# Substitutions in a nanobody designed against a bacterial glutaredoxin

The target was glutaredoxin from a Spirochaetota bacterium.

Target sequence: MEQSTFDINEITYYKSKICPKCIPASRFLKKLKEDYPGVKVNEVEILFHMKVVKEAGIHSIPVIEAAGKRFYKAPTREEFLPLIGIKA

Starting nanobody, numbered sequentially along the chain: EVQLQESGGGLVQAGGSLRLSCAASGSNIKDYNVGWYRQAPGKQREVVAVISRTGITLYVDSVKGRFTISRDNAKNTVYLQMNSLKPEDTAVYYCNVSLGDFGPEGEWGKGTLVTVSS

Computed backbone of the complex, before any changes:
């Protein structure tokens, strides 16, 4: 489906403000939200949510999670958009 | 191994200010991210503020705009300036260090008590 908000999956983004490695992932998600305004990103500052982060099995950051798949760096749009229900 | 000593706590009226110190020995504080944490009676210890090795700061929303974390690597010390104190800020305050992006990796000290009366 072409850019349908009815099928957009949730994105969870585990990161920290103090993590330099997170910058490219943050930029990817910022541009994604600008290009597809219906995209919702649940950002998790890990230092405020350590119990939840540990229980989710997060042992490094950044982590971008969608449709049960985890990326440990900024993904390409080709691999990511289908996971959140967006077709080019 | 880094050893940390908290100081500067006390009794203060709401609206008042305190400055906490976290003095390090055994290692250079410059090599660590440093955080202030607090634990109120019957509650879990929570992060208050963090300063990275490069000076990037992070604050929990409830203290943002009121508290300032800073570091003085020459004195091997990290500070928490607490302004506009509220009774809800009453807790034992601790500092701790980490090398990574995840929370504290050092041993907890005794902390320093901050009591804010209404």
């Amino acid at each position: 489906m072409e850019q349908s908000t009815f099928d957009i999956n949730e994105i969870t983004y585990y990161k920290s403000k103090i993590c330099p490695k997170c910058i490219p992932a943050s930029r990817f998600l910022k541009k994604l939200k600008e290009d597809y305004p219906g995209v919702k990103v649940n950002e998790v500052e890990i230092l405020f949510h350590m119990k939840v982060v540990k229980e989710a099995g997060i042992h490094s950051i950044p982590v971008i999670e969608a449709a049960g798949k985890r990326f440990y760096k900024a993904p390409t749009r080709e691999e990511f958009l289908p996971l959140i229900g967006i077709k080019a | 191994e880094v050893q940390l000593q908290e100081s500067g706590g006390g009794l203060v009226q709401a609206g008042g200010s305190l400055r906490l110190s976290c003095a390090a020995s055994g290692s250079n504080i410059k090599d660590y991210n440093v955080g202030w944490y607090r634990q109120a009676p019957g509650k879990q210890r929570e992060v208050v503020a963090v300063i990275s090795r490069t000076g990037i700061t992070l604050y929990v929303d409830s203290v943002k705009g009121r508290f300032t974390i800073s570091r003085d690597n020459a004195k091997n010390t990290v500070y928490l300036q607490m302004n506009s104190l509220k009774p809800e800020d009453t807790a034992v305050y601790y500092c701790n260090v980490s090398l990574g992006d995840f929370g504290p990796e050092g041993e907890w000290g005794k902390g320093t008590l901050v009591t804010v009366s209404s």

All structures and binding effects described here were predicted by computation, and none was measured in an experiment.

(1) The V50T variant was built from the starting design and was predicted to be much the weaker binder. V50, in CDR2, had rested against target L47, whereas the variant could not be placed reliably on the target. Threonine is close to valine in size but trades a methyl for a hydroxyl, which suggested that this contact needed a nonpolar surface.

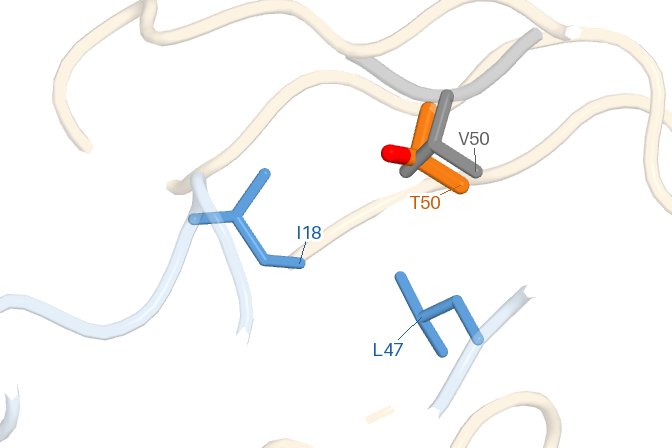
V50T beside target I18 and L47, with the old side chain in gray, the new one in orange and the target residues in blue. Here and below, any dashes link polar atoms that lie close in one sampled model; a bond that most other predictions lack is treated as absent in the text.

(2) The variant carrying S52D and I56L was modelled to bind far less tightly than the starting design. In CDR2, S52 had contacted target I18 and I56 had contacted target K17, but the new complex had no dependable arrangement. A carboxylate beside the nonpolar I18 was a plausible cause, although the two substitutions were not separated.

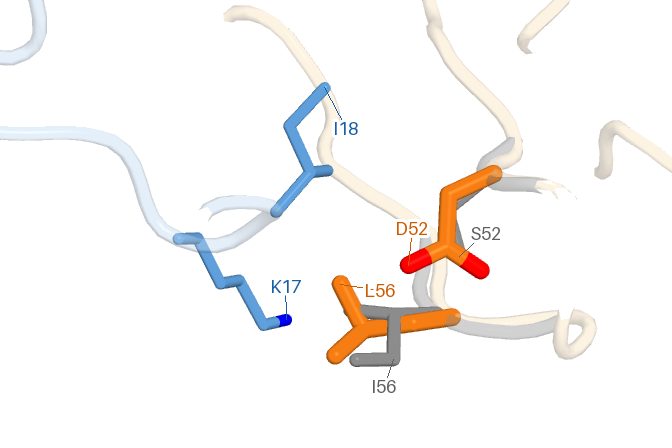
S52D and I56L near target K17 and I18, with the variant laid onto the earlier design's pose.

(3) For L58E, the predicted outcome was a large loss of affinity. L58 of CDR2 had lain against target K17, E45, L47 and F48, and no well-defined complex emerged with glutamate in its place. The negative charge probably suited neither the two hydrophobic residues nor the like-charged E45, despite the nearby lysine.

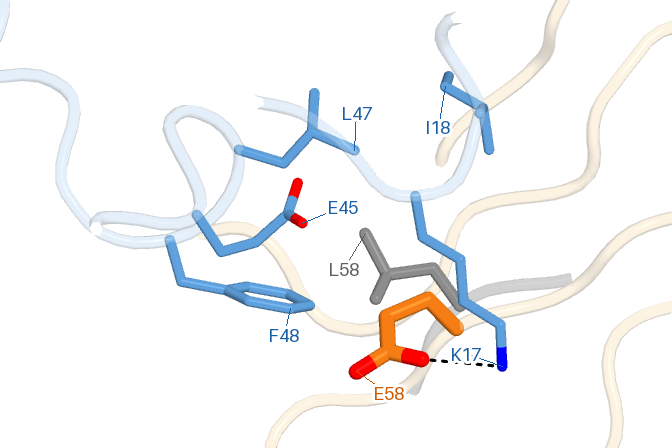
L58E among target K17, I18, E45, L47 and F48.

(4) With D101W and F102I, the nanobody was expected to bind far worse than the starting design. In CDR3, D101 had contacted target C19 and I61, while F102 had met target I46, M50 and the loop from I58 to I61. The variant's position was too uncertain to show whether the added bulk at 101 or the lost ring at 102 was responsible.

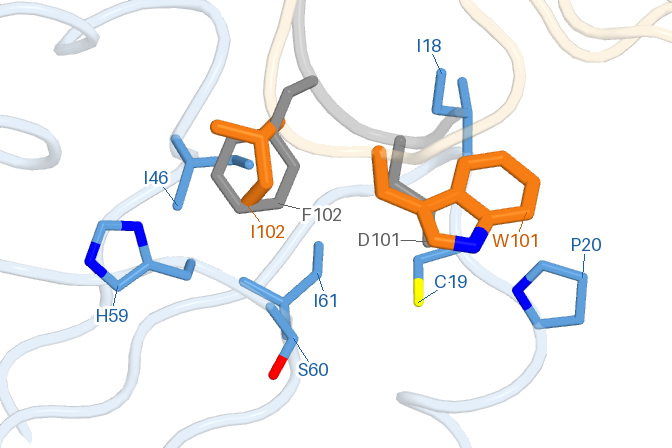
D101W and F102I near target residues including C19, I46, H59, S60 and I61.

(5) S52N gave a gain in predicted binding over the starting design and was carried forward. Serine had simply touched target I18; asparagine kept that contact and added a hydrogen bond to the I18 backbone. Its longer, neutral side chain presumably reached a main-chain partner without bringing a charge against the hydrophobic side chain.

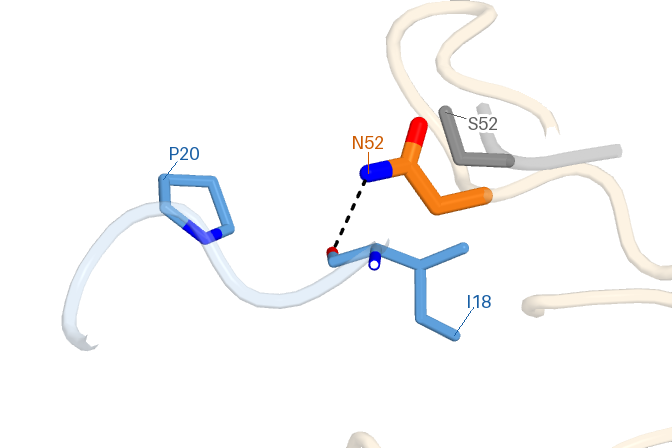
S52N beside target I18 and P20.

(6) Against the best design so far, which now contained N52, G103K lost on predicted affinity. G103 of CDR3 had only grazed target L47 and M50, and lysine found no lasting partner. Nearby, binder D101 lost its contacts with target C19 and I61, and binder F102 lost target H59. Replacing the flexible glycine may therefore have shifted the loop.

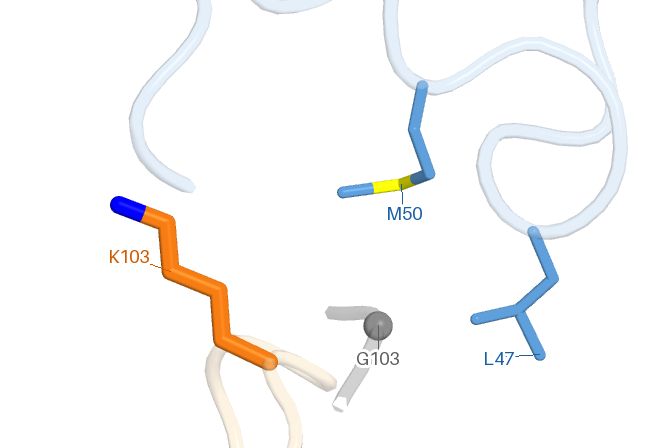
G103K near target L47 and M50.

(7) The I56V variant was predicted to be neither appreciably stronger nor weaker than the best design so far, and was not kept. I56 had contacted target K17 and I18 in this background, while the shorter valine reached only K17. The extra contact appeared to contribute little.

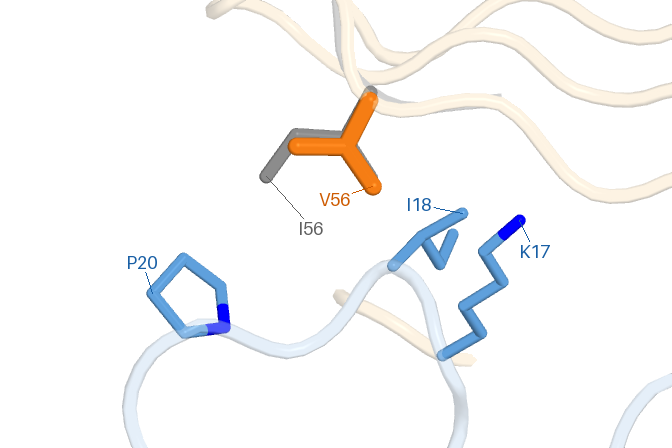
I56V beside target K17, I18 and P20.

(8) The complex with the T57I and L58W variant was computed to be far less tight than that of the best design so far. Binder T57 had formed a hydrogen bond through its backbone to target K17, and L58 had fitted against target K17, E45, L47 and F48. No trustworthy binding mode remained. Tryptophan may have been too bulky, or isoleucine may have disturbed the neighbouring backbone.

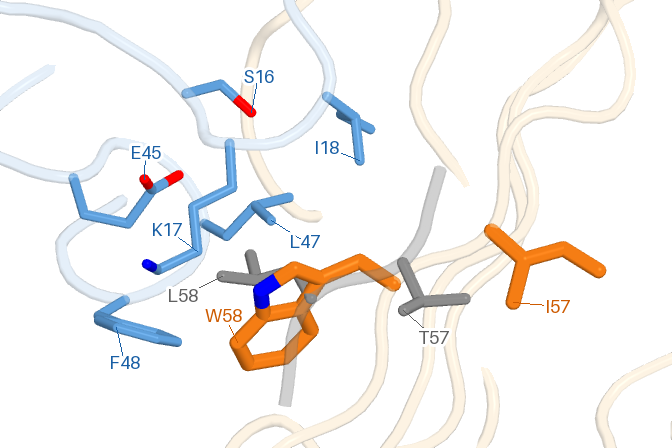
T57I and L58W near target residues including K17, E45, L47 and F48.

(9) For S98F, the prediction was a gain of affinity, and the substitution was retained alongside N52. S98 of CDR3 had made no persistent contact, whereas phenylalanine reached target I18 and L47. Binder D101 also gained a salt bridge to target K21. The ring probably covered hydrophobic surface that serine had been too small to reach.

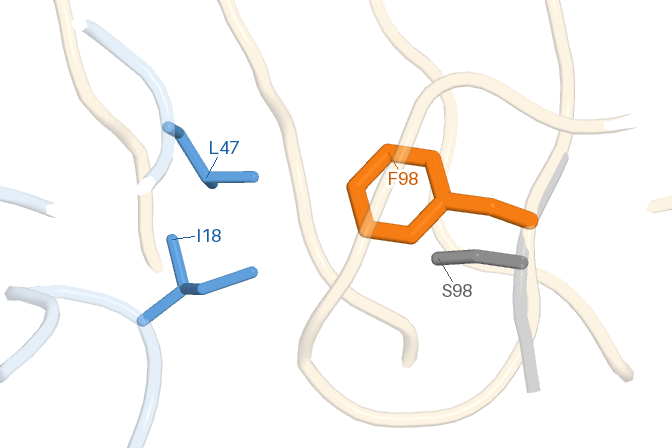
S98F beside target I18 and L47.

(10) With N33R and F98G, the nanobody was expected to bind far worse than the best design so far. In CDR1, arginine leaned on target I18, which N33 had only brushed, but glycine at 98 gave up the ring's contacts with target I18 and L47. Target I61 passed from binder D101 to F102, which in turn lost target M50. Removal of the ring was the likelier cause, though it was not isolated.

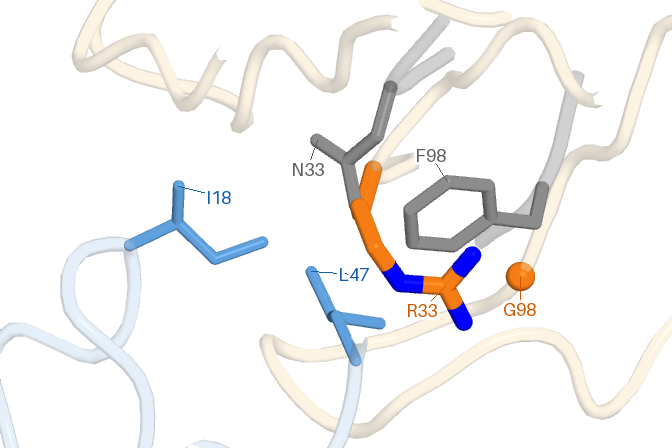
N33R and F98G near target I18 and L47.

(11) F102R resulted in a large loss of predicted binding relative to the best design so far. Phenylalanine had nestled among target I46, M50, I58, H59 and S60, while arginine held no stable contact. Binder D101 also lost target C19 and picked up S60. A flexible, charged side chain seemed poorly matched to this largely nonpolar site.

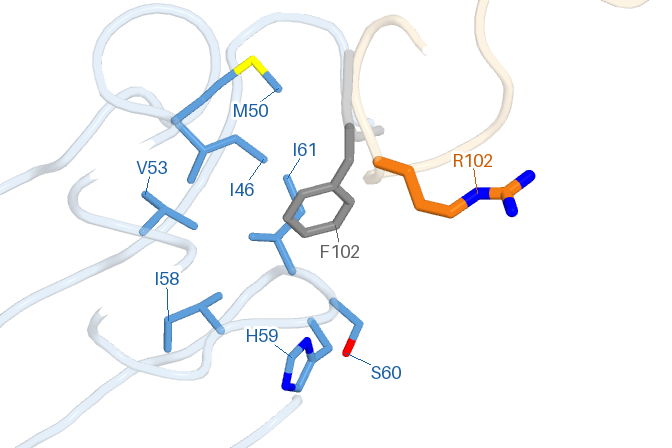
F102R near target residues including I46, M50, I58, H59 and S60.

(12) Against the best design so far, the variant with F102Y and G103A lost on modelled affinity. Tyrosine kept target I46, M50 and H59, added V53 and hydrogen-bonded to the I58 backbone, but no longer packed against I58 or S60. A103 only skimmed target M50, and binder D101 lost target C19. The new hydrogen bond evidently did not offset the other changes, which either substitution could have caused.

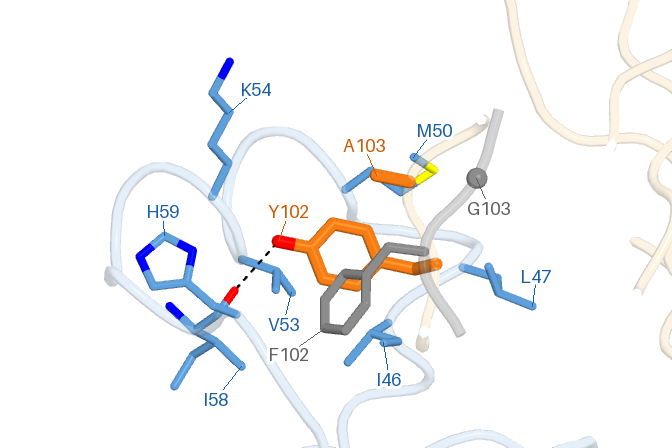
F102Y and G103A near target residues including I46, M50, V53, I58 and H59.

(13) The V34L variant was predicted to be about as strong a binder as the best design so far, and was not adopted. Neither valine nor leucine at this CDR1 position engaged the target consistently, in keeping with a conservative change outside the contact surface.

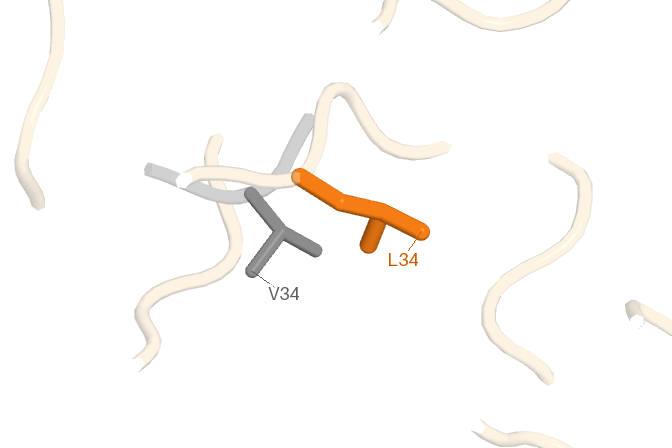
V34L, with no target residue close enough to be drawn.

(14) The F102P variant was modelled to bind far less tightly than the best design so far. Proline contacted the target's helical residues I46, M50 and V53, but lost I58, H59 and S60 in the loop, and binder D101 again lost target C19. The small ring probably could not span both sides of the site, and it may also have constrained the CDR3 backbone.

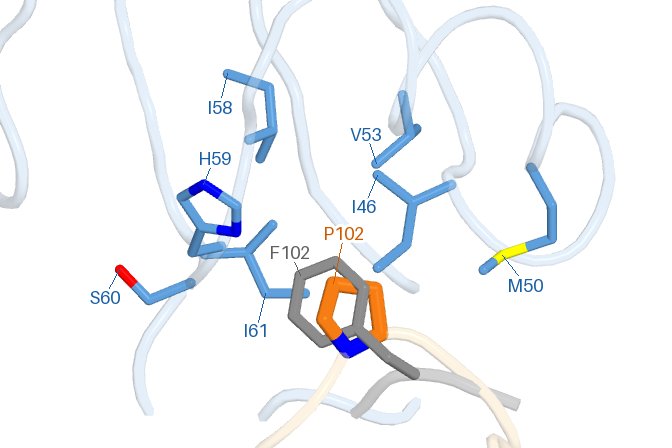
F102P near target residues including I46, M50, V53, I58, H59 and S60.

(15) For L58M with F98A, the predicted outcome was a large loss of affinity relative to the best design so far. Methionine preserved leucine's contacts with target K17, E45, L47 and F48. Alanine, however, lost target I18 and L47, and the salt bridge from binder D101 to target K21 disappeared. This again pointed to the ring at 98, without excluding a cost from methionine.

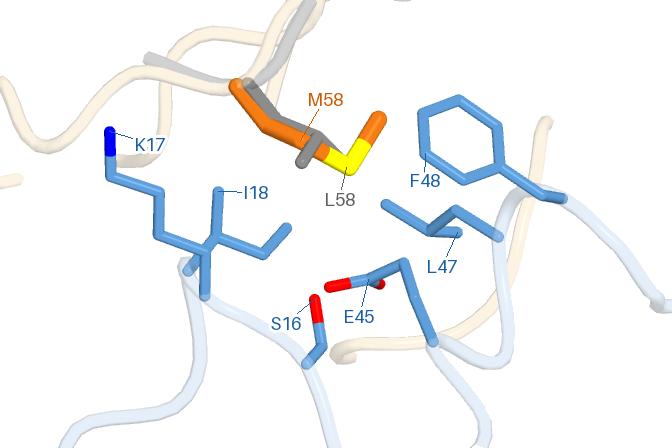
L58M near target residues including K17, E45, L47 and F48.

(16) With G100R and D101F, the nanobody was expected to bind better than the best design so far, and both substitutions were kept. Position 100 had no sustained target contact before or after. F101 gave up the salt bridge to target K21 but retained target C19 and I61 and added S16, I18, I46 and L47. Binder F102 also gained target K54 and I61. Broader nonpolar packing probably outweighed the lost charge pair, although an indirect contribution from R100 could not be ruled out.

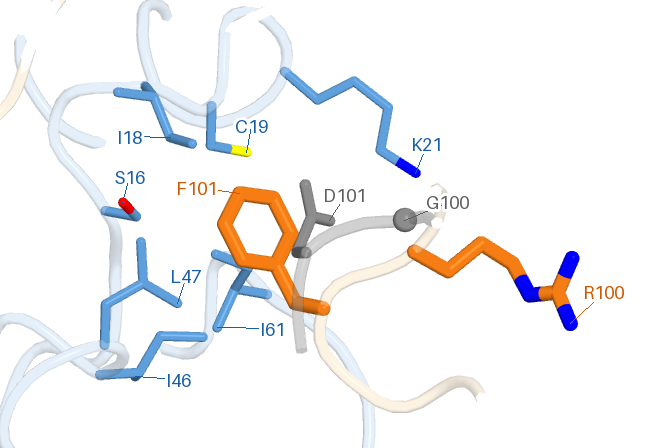
G100R and D101F near target S16, I18, C19, K21, I46, L47 and I61.

The best design overall carried S52N, S98F, G100R and D101F. It was predicted to bind far better than the starting nanobody, and its interface was modelled with confidence.

Final sequence: EVQLQESGGGLVQAGGSLRLSCAASGSNIKDYNVGWYRQAPGKQREVVAVINRTGITLYVDSVKGRFTISRDNAKNTVYLQMNSLKPEDTAVYYCNVFLRFFGPEGEWGKGTLVTVSS

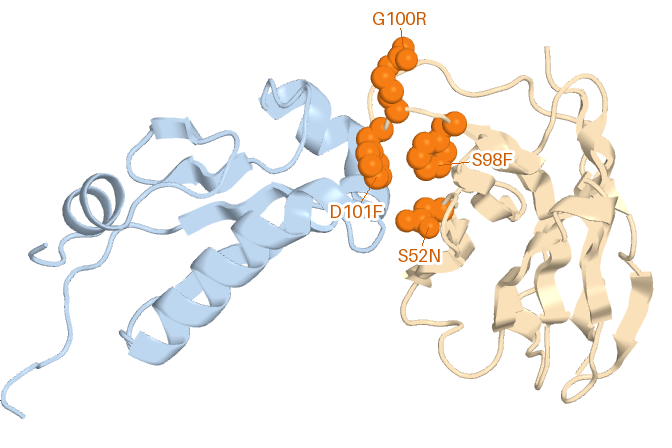
The whole final complex, with the target in pale blue, the binder in pale orange and the side chains that differ from the start as orange spheres.

Taken together, the predictions favored a binder that covered the target's hydrophobic surface with aromatic rings from CDR3. F98 lay on target I18 and L47, F101 extended from those residues to C19, I46 and I61, and F102 bridged the target's helical residues around M50 and its I58 to I61 loop. In CDR2, they favored aliphatic side chains at 50 and 58 against target L47, and a neutral asparagine at 52 bonded to the backbone of target I18. The backbone of binder T57 held target K17, and framework V47 and V60, which were never varied, contacted target F48. Binder positions 34 and 56 tolerated conservative substitutions.

The predictions disfavored threonine at binder position 50, a negative charge at 58, arginine or proline at 102, and lysine at 103. Small residues at 98, aspartate at 52, tryptophan at 58, and isoleucine or tyrosine at 102 also appeared in variants with weaker predicted binding, although each came with a second substitution. Overall, the modelled target preferred well-fitted nonpolar side chains, supported by backbone hydrogen bonds at its K17 and I18, with new charges kept off its hydrophobic surface.